User: My target is human hypoxanthine-guanine phosphoribosyltransferase: ATRSPGVVISDDEPGYDLDLFCIPNHYAEDLERVFIPHGLIMDRTERLARDVMKEMGGHHIVALCVLKGGYKFFADLLDYIKALNRNSDRSIPMTVDFIRLKSYCNDQSTGDIKVIGGDDLSTLTGKNVLIVEDIIDTGKTMQTLLSLVRQYNPKMVKVASLLVKRTPRSVGYKPDFVGFEIPDKFVVGYALDYNEYFRDLNHVCVISETGKAKYKA

My starting design is an 81-residue minibinder: GIRVKIENGIVTLYLNGRKYRLELYKIMRVFEPSKEEAEEILRNMSGMTVEEAKKYLKKNGISFDMLYAMFVIITRVYGLQ

Predicted complex (target, then binder):
């Protein structure tokens, strides 16, 4: 099947004035523009849930969440999927599991990723596995994870990501369910933090140079 | 502050007037402590502020933010309140 890029945001998209949205006052100088308003995120996420159930419903779904510290997209997507499943004539269980990824190397990503929790993935056998991510940059990490998951012989494996960056560093990987395809910009808000900041920001926004410097670790 | 209760392999976290639940084995899988270590670490969080708990957990190789995310997601999806 042809993979959809989701809502495609052009390279020259200006975004929206901060003044038009509810922005925490303490971030006023730290953000350039609202890039994706919260309402659009929620509507798109509900549509993604419908797409997931169309392709993966009717069989036991295991949602495999890739932990980074954020939770909003995972929670919102899975809540919509739960609601669709509960109201289905063929209601089936959904289980939620977690993995954590750890890089072996600080310099130049080599694709060497350790999957914490990967030795206990036998429960995926025969299941419809949905891997859930907040944002995919290069795609290298996801290719590694897919290879590992497939070793357990799931019935199918699909990947959902709220955001996919257009970046020259991409390995060409495209997820099955994409919320938004975005330019190669530094974004924060909703499910995306920067050094634990911006978690009380509901919109996906472009961080300013001031914000980058102010919250740099 | 934070309060933690562990019964029958279920961890209940009370934080900011809300109640969250998460299976202990999922915590052990992601952070890899032994069962005994996990129970001790989690029980010791009771009475701490969030900032104290963040520092404490970091010393034990556990990200508070990742742990909190797991609690939120599981509670939302399964309705464990």
């Amino acid at each position: 099947a042809t993979r959809s890029p989701g809502v495609v945001i052009s390279d020259d998209e200006p975004g929206y004035d901060l003044d038009l949205f509810c922005i925490p006052n303490h971030y006023a100088e730290d953000l350039e523009r609202v890039f994706i308003p919260h309402g659009l995120i929620m509507d798109r996420t509900e549509r993604l849930a419908r797409d997931v159930m169309k392709e993966m419903g009717g069989h036991h779904i295991v949602a495999l969440c890739v932990l980074k510290g954020g939770y909003k997209f995972f929670a919102d997507l899975l809540d919509y999927i739960k609601a669709l499943n509960r109201n289905s004539d063929r209601s089936i269980p959904m289980t939620v599991d977690f993995i954590r990824l750890k890089s072996y190397c600080n310099d130049q990503s080599t694709g060497d990723i350790k999957v914490i929790g990967g030795d206990d993935l036998s429960t995926l056998t025969g299941k419809n596995v949905l891997i859930v991510e907040d944002i995919i940059d290069t795609g290298k990490t996801m290719q590694t994870l897919l290879s590992l998951v497939r070793q357990y012989n799931p019935k199918m494996v699909k990947v959902a990501s709220l955001l996919v960056k257009r970046t020259p560093r991409s390995v060409g990987y495209k997820p099955d369910f994409v919320g938004f395809e975005i330019p190669d910009k530094f974004v924060v808000g909703y499910a995306l933090d920067y050094n634990e900041y911006f978690r009380d920001l509901n919109h996906v926004c472009v961080i300013s140079e001031t914000g980058k410097a102010k919250y740099k670790a | 502050g934070i309060r933690v209760k562990i019964e029958n392999g279920i961890v209940t976290l009370y934080l900011n007037g809300r109640k969250y639940r998460l299976e202990l084995y999922k915590i052990m899988r992601v952070f890899e402590p032994s069962k005994e270590e996990a129970e001790e670490i989690l029980r010791n969080m009771s009475g701490m502020t969030v900032e104290e708990a963040k520092k404490y957990l970091k010393k034990n190789g556990i990200s508070f933010d990742m742990l909190y995310a797991m609690f939120v997601i599981i509670t939302r999806v399964y309705g464990l309140q």

Where does it sit?

Reply: Binder helix 4 lies against target L67, Y71, V96 and F98, while helix 1 reaches target D97, R100 and the stretch from G117 to D120. All structures and binding effects here are predicted, not measured.

User: Binder Y25, in helix 1, has no steady contact; M66, in helix 4, packs against target L67, K68 and R100. What does Y25->H with M66->D do to binding?

Reply: Predicted binding is essentially unchanged, so the starting design remains the template, the best so far. H25 grazes target D119, while D66 keeps target L67 and hydrogen-bonds to the G69 backbone, perhaps offsetting lost packing.

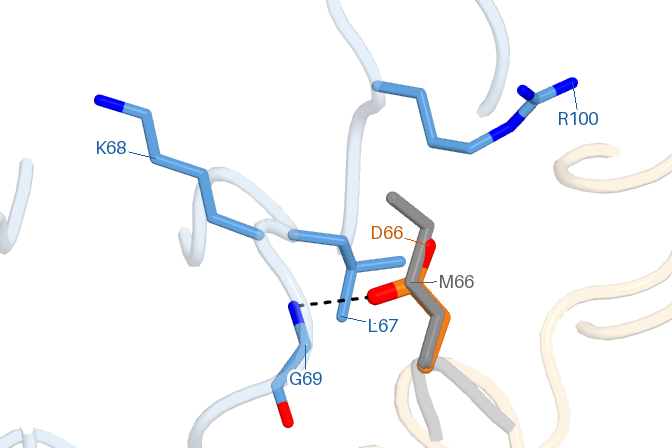
M66->D, with the old side chain gray, the new orange, and target L67, K68, G69 and R100 blue. Dashes in these pictures mark polar contacts in a single prediction; the description keeps to bonds found in a majority of the models.

User: Binder F64, in helix 4, has no lasting target contact. Should I prioritize F64->Y with M66->D?

Reply: There is no particular reason to; modelled binding is level. Y64 finds no partner, and D66 repeats its trade of packing for a hydrogen bond.

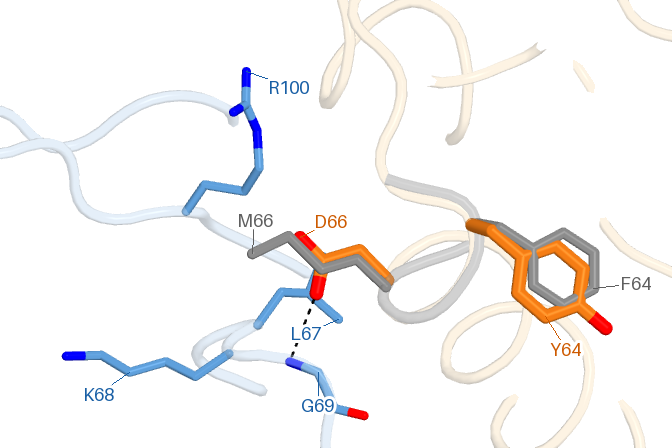
M66->D and F64->Y, with target L67, K68, G69 and R100.

User: Binder Y68, in helix 4, rests against target Y71. With Y68->F, is binding predicted to drop?

Reply: Yes, it is predicted to drop sharply. F68 still meets target Y71, but binder K26 loses its bonds to target V96 and D97. The hydroxyl seems important, though the contacts don't show why.

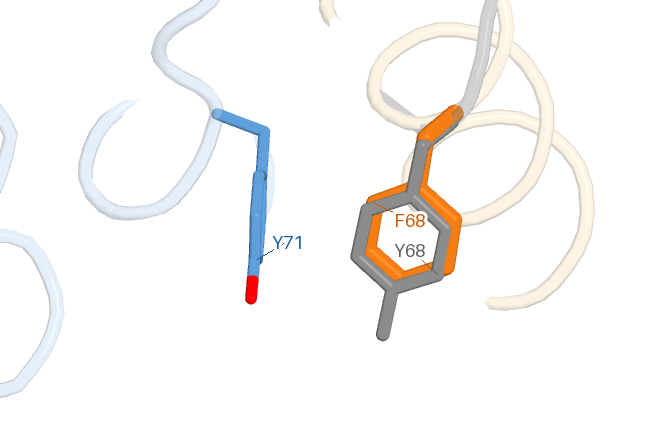
Y68->F beside target Y71.

User: In helix 4, I73 touches target Y71, F74 and F98, while binder Y78 packs against target V96 and hydrogen-bonds to its backbone. Is the I73->W, Y78->Q mutant tighter or looser?

Reply: It is predicted to be far looser, and cannot be placed reliably. Tryptophan may crowd the aromatic patch, or glutamine may sacrifice packing.

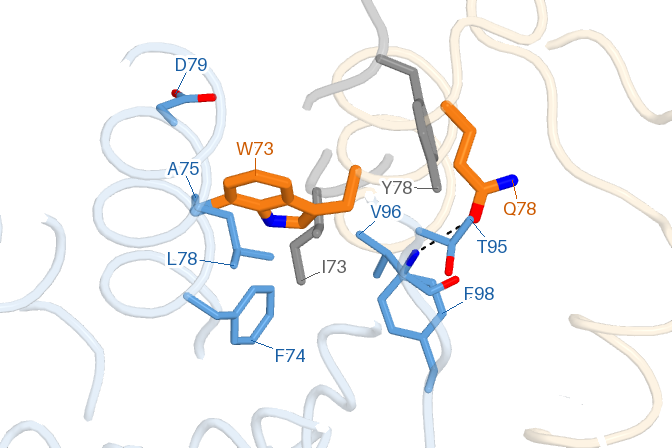
I73->W and Y78->Q, with target F74, L78, V96 and F98.

User: Binder loop residue P33 has no steady contact; I74, in helix 4, meets target V96 and F98. How does P33->L with I74->T rank against the template?

Reply: The mutant is predicted to bind more strongly and becomes the template. L33 has no partner and T74 only brushes target F98, but binder Y25 now hydrogen-bonds to target D119, and binder K26 meets target G118. Either mutation might let helix 1 settle differently.

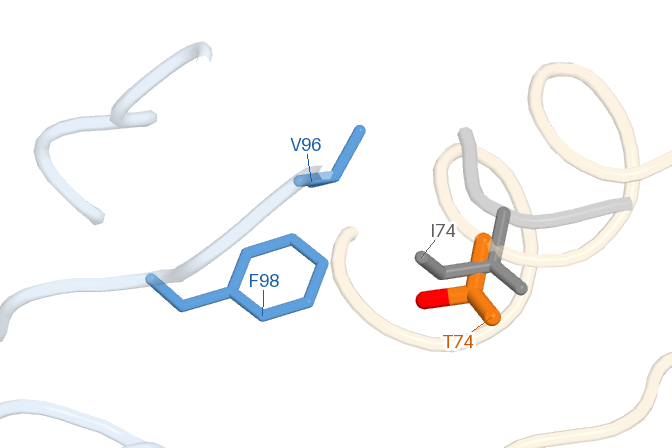
I74->T beside target V96 and F98.

User: V30, in helix 1, packs against target R100 and bonds to it through the binder backbone; K54, in helix 3, salt-bridges target E196. How would you categorise V30->D with K54->R?

Reply: Affinity-reducing, in the predictions. D30 keeps the bond but loses the packing, while R54 loses the salt bridge and stays near positively charged target R199. Either loss could matter.

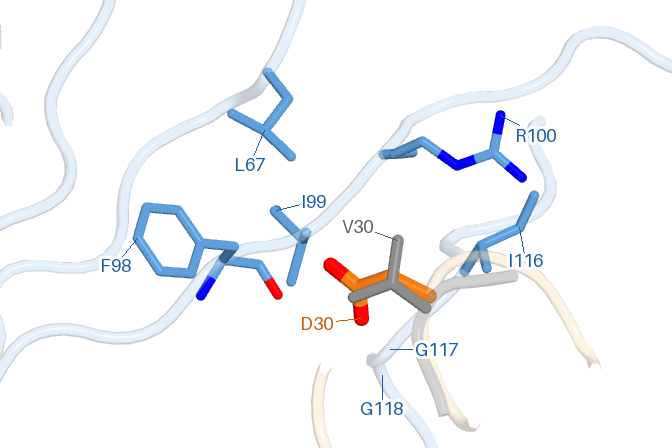
V30->D, with target F98, R100 and G117.

User: Y14, in strand 2, has no steady contact; V77, in helix 4, touches target L78 and V96, and its backbone bonds to target K82. What does Y14->F with V77->I do?

Reply: It leaves computed binding about the same. F14 stays out of contact and I77 keeps the same partners, suggesting room for an extra carbon but no reward.

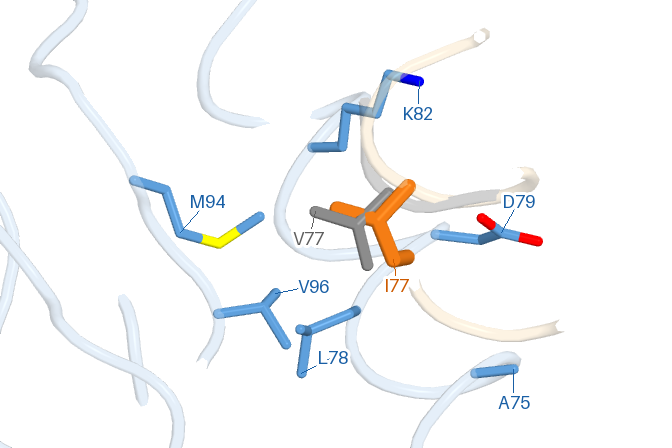
V77->I, with target L78, K82 and V96.

User: In helix 1, K26 bonds to the target's V96 backbone, touches G118 and salt-bridges D119; binder F31 grazes target R100. Should I prioritize K26->L with F31->Q?

Reply: No, predicted binding falls. L26 swaps those contacts for packing against target F98, and Q31 still only grazes target R100. Binder Y25 also releases target D119, so lost polar contacts are a plausible cause.

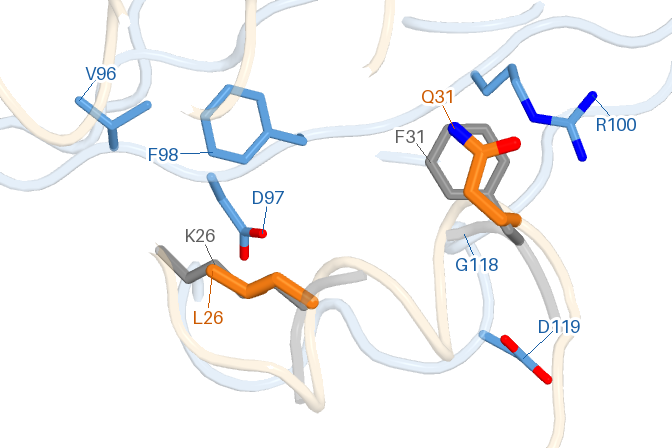
K26->L and F31->Q, with target V96, F98, R100 and D119.

User: Binder V30 contacts target R100; M70, in helix 4, lies against target L67 and F98. With V30->H and M70->I, should binding drop?

Reply: Yes, a large drop is predicted. H30 adds target F98 and I99, and I70 keeps methionine's partners, but binder K26 loses target G118 and D119. The ring or the branched side chain may disturb the fit.

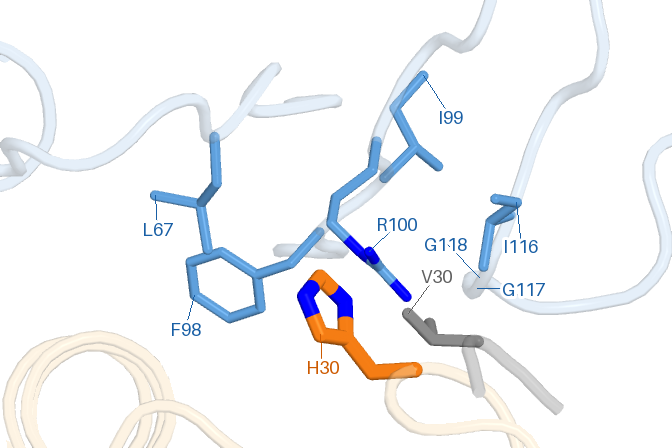
V30->H, with target F98, I99 and R100.

User: Binder M66 now touches target L67 and R100. Is M66->D alone tighter or looser than the template?

Reply: Slightly tighter, as modelled, and it is carried forward. D66 keeps target L67, gives up R100 and hydrogen-bonds to the G69 backbone. A shorter side chain may suit this target loop, although the earlier paired mutants show no gain.

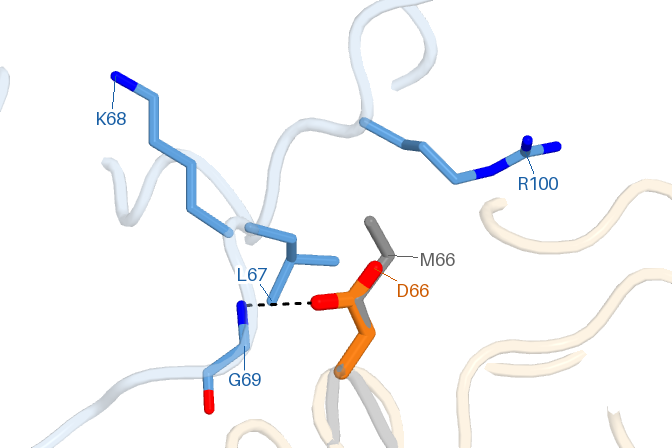
M66->D, with target L67, K68, G69 and R100.

User: Binder Y25 packs against and hydrogen-bonds to target D119; E39, in helix 2, has no steady contact. Which binds more strongly, Y25->H with E39->K or the template?

Reply: The mutant has a slight predicted edge and becomes the template. H25 keeps the hydrogen bond, K39 has no partner, and binder K26 gains target F98. The smaller ring may help, but the charge reversal could also contribute.

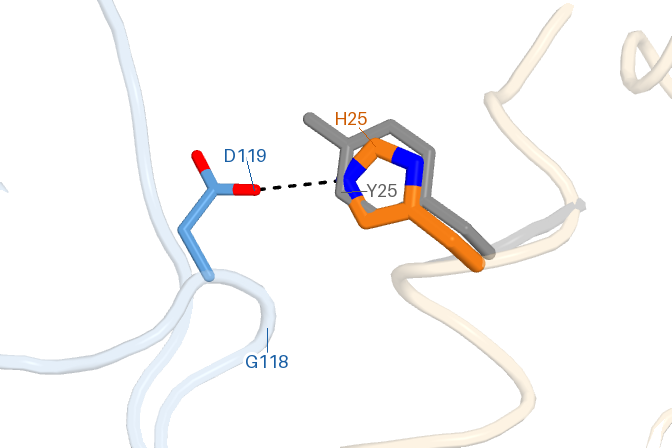
Y25->H beside target G118 and D119.

User: Binder D66 contacts target L67 and the G69 backbone. How would you categorise D66->I?

Reply: Affinity-neutral, by prediction, so D66 stays. I66 retains target L67 without the hydrogen bond, suggesting that bond is dispensable.

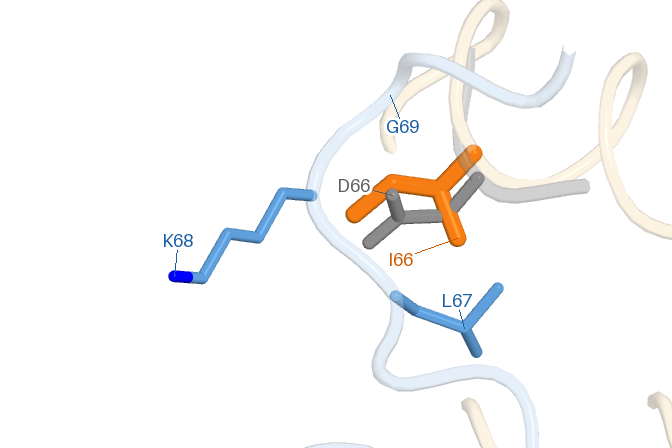
D66->I, with target L67, K68 and G69.

User: Binder K26 contacts target V96, F98, G118 and D119; binder V30 contacts target R100. What does K26->H with V30->I do?

Reply: Expected binding hardly changes. H26 keeps only target G118 and D119, while I30 adds target L67, F98, I99, G117 and G118. Broader packing may balance the lost contacts.

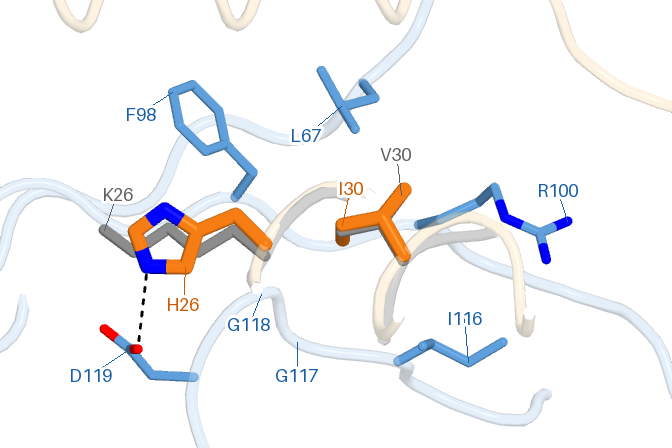
K26->H and V30->I, with target L67, F98, R100 and D119.

User: Binder Y68 meets target Y71, and binder M70 meets target L67 and F98. Should I prioritize Y68->M with M70->L?

Reply: No, predicted binding falls steeply. M68 scarcely reaches target Y71, L70 keeps the same partners, and helix 1 loses hydrogen bonds to target V96 and D119. Losing tyrosine may be responsible, as with Y68->F, but leucine could contribute.

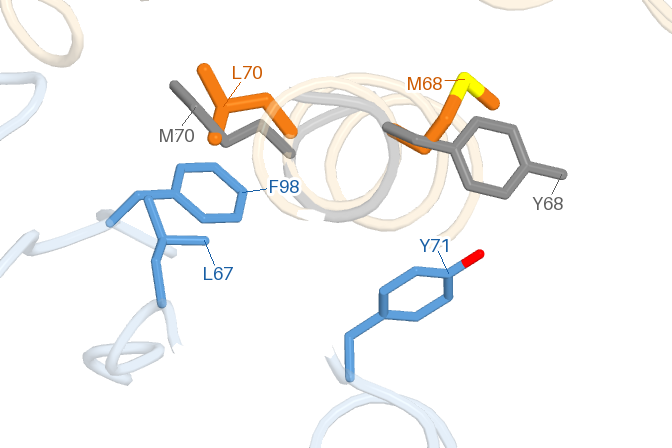
Y68->M and M70->L, with target L67, Y71 and F98.

User: Binder H25 hydrogen-bonds to target D119; binder D66 contacts target L67 and G69. With H25->Y and D66->E, is binding expected to drop?

Reply: Yes, it is predicted to drop. Y25 keeps its hydrogen bond and adds packing, while E66 retains target L67 but loses G69. Since isoleucine manages without that bond, glutamate's length or the returning tyrosine seems a likelier cause.

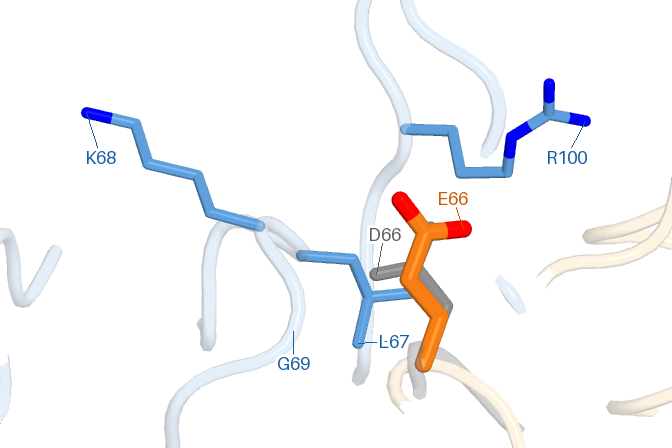
D66->E, with target L67, K68, G69 and R100.

User: Binder V4, in strand 1, makes no lasting target contact. Is V4->I tighter or looser?

Reply: Neither; computed affinity roughly matches the template, which stays. I4 also lacks a partner, probably lying too far from the interface to matter.

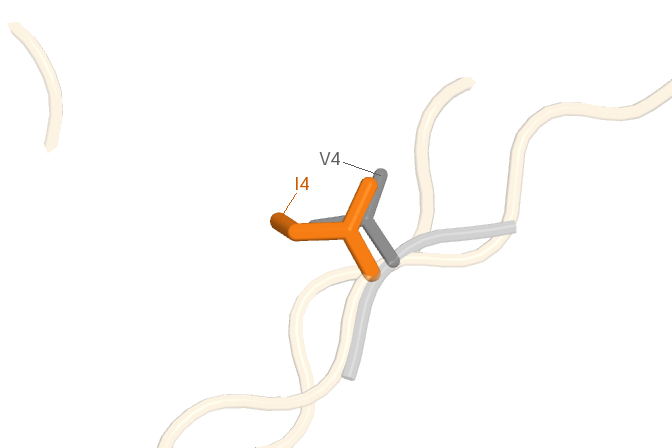
V4->I, with no target residue close enough to draw.

User: Which design is best overall?

Reply: The one carrying Y25->H, P33->L, E39->K, M66->D and I74->T, which has a confidently modelled interface and is predicted to bind far better than the start: GIRVKIENGIVTLYLNGRKYRLELHKIMRVFELSKEEAKEILRNMSGMTVEEAKKYLKKNGISFDDLYAMFVITTRVYGLQ

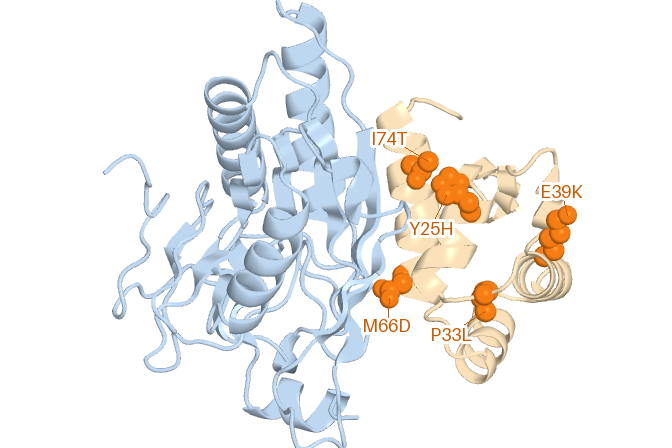
The final complex, target pale blue and binder pale orange, with mutated side chains as orange spheres.

User: What does this target want from a binder?

Reply: The predictions favor a hydrophobic face on helix 4, with binder Y68, M70, I73 and V77 covering target L67, Y71, F74, L78, V96 and F98. Salt bridges flank it, from binder K54, D65 and R76 to target E196, R199 and the D76/D79 pair, respectively. Binder position 68 prefers tyrosine, while 66 accepts aspartate or isoleucine.

On helix 1, they favor polar side chains at 25 and 26 that reach target D119, and a compact hydrophobic one at 30, beside target R100. Binder L33 and T74 are supported only as a pair.

They disfavor Y68->F most clearly. Paired mutants also argue against binder L26, D30, H30, R54, E66, replacing M70, and W73 with Q78, though none of these is tested alone.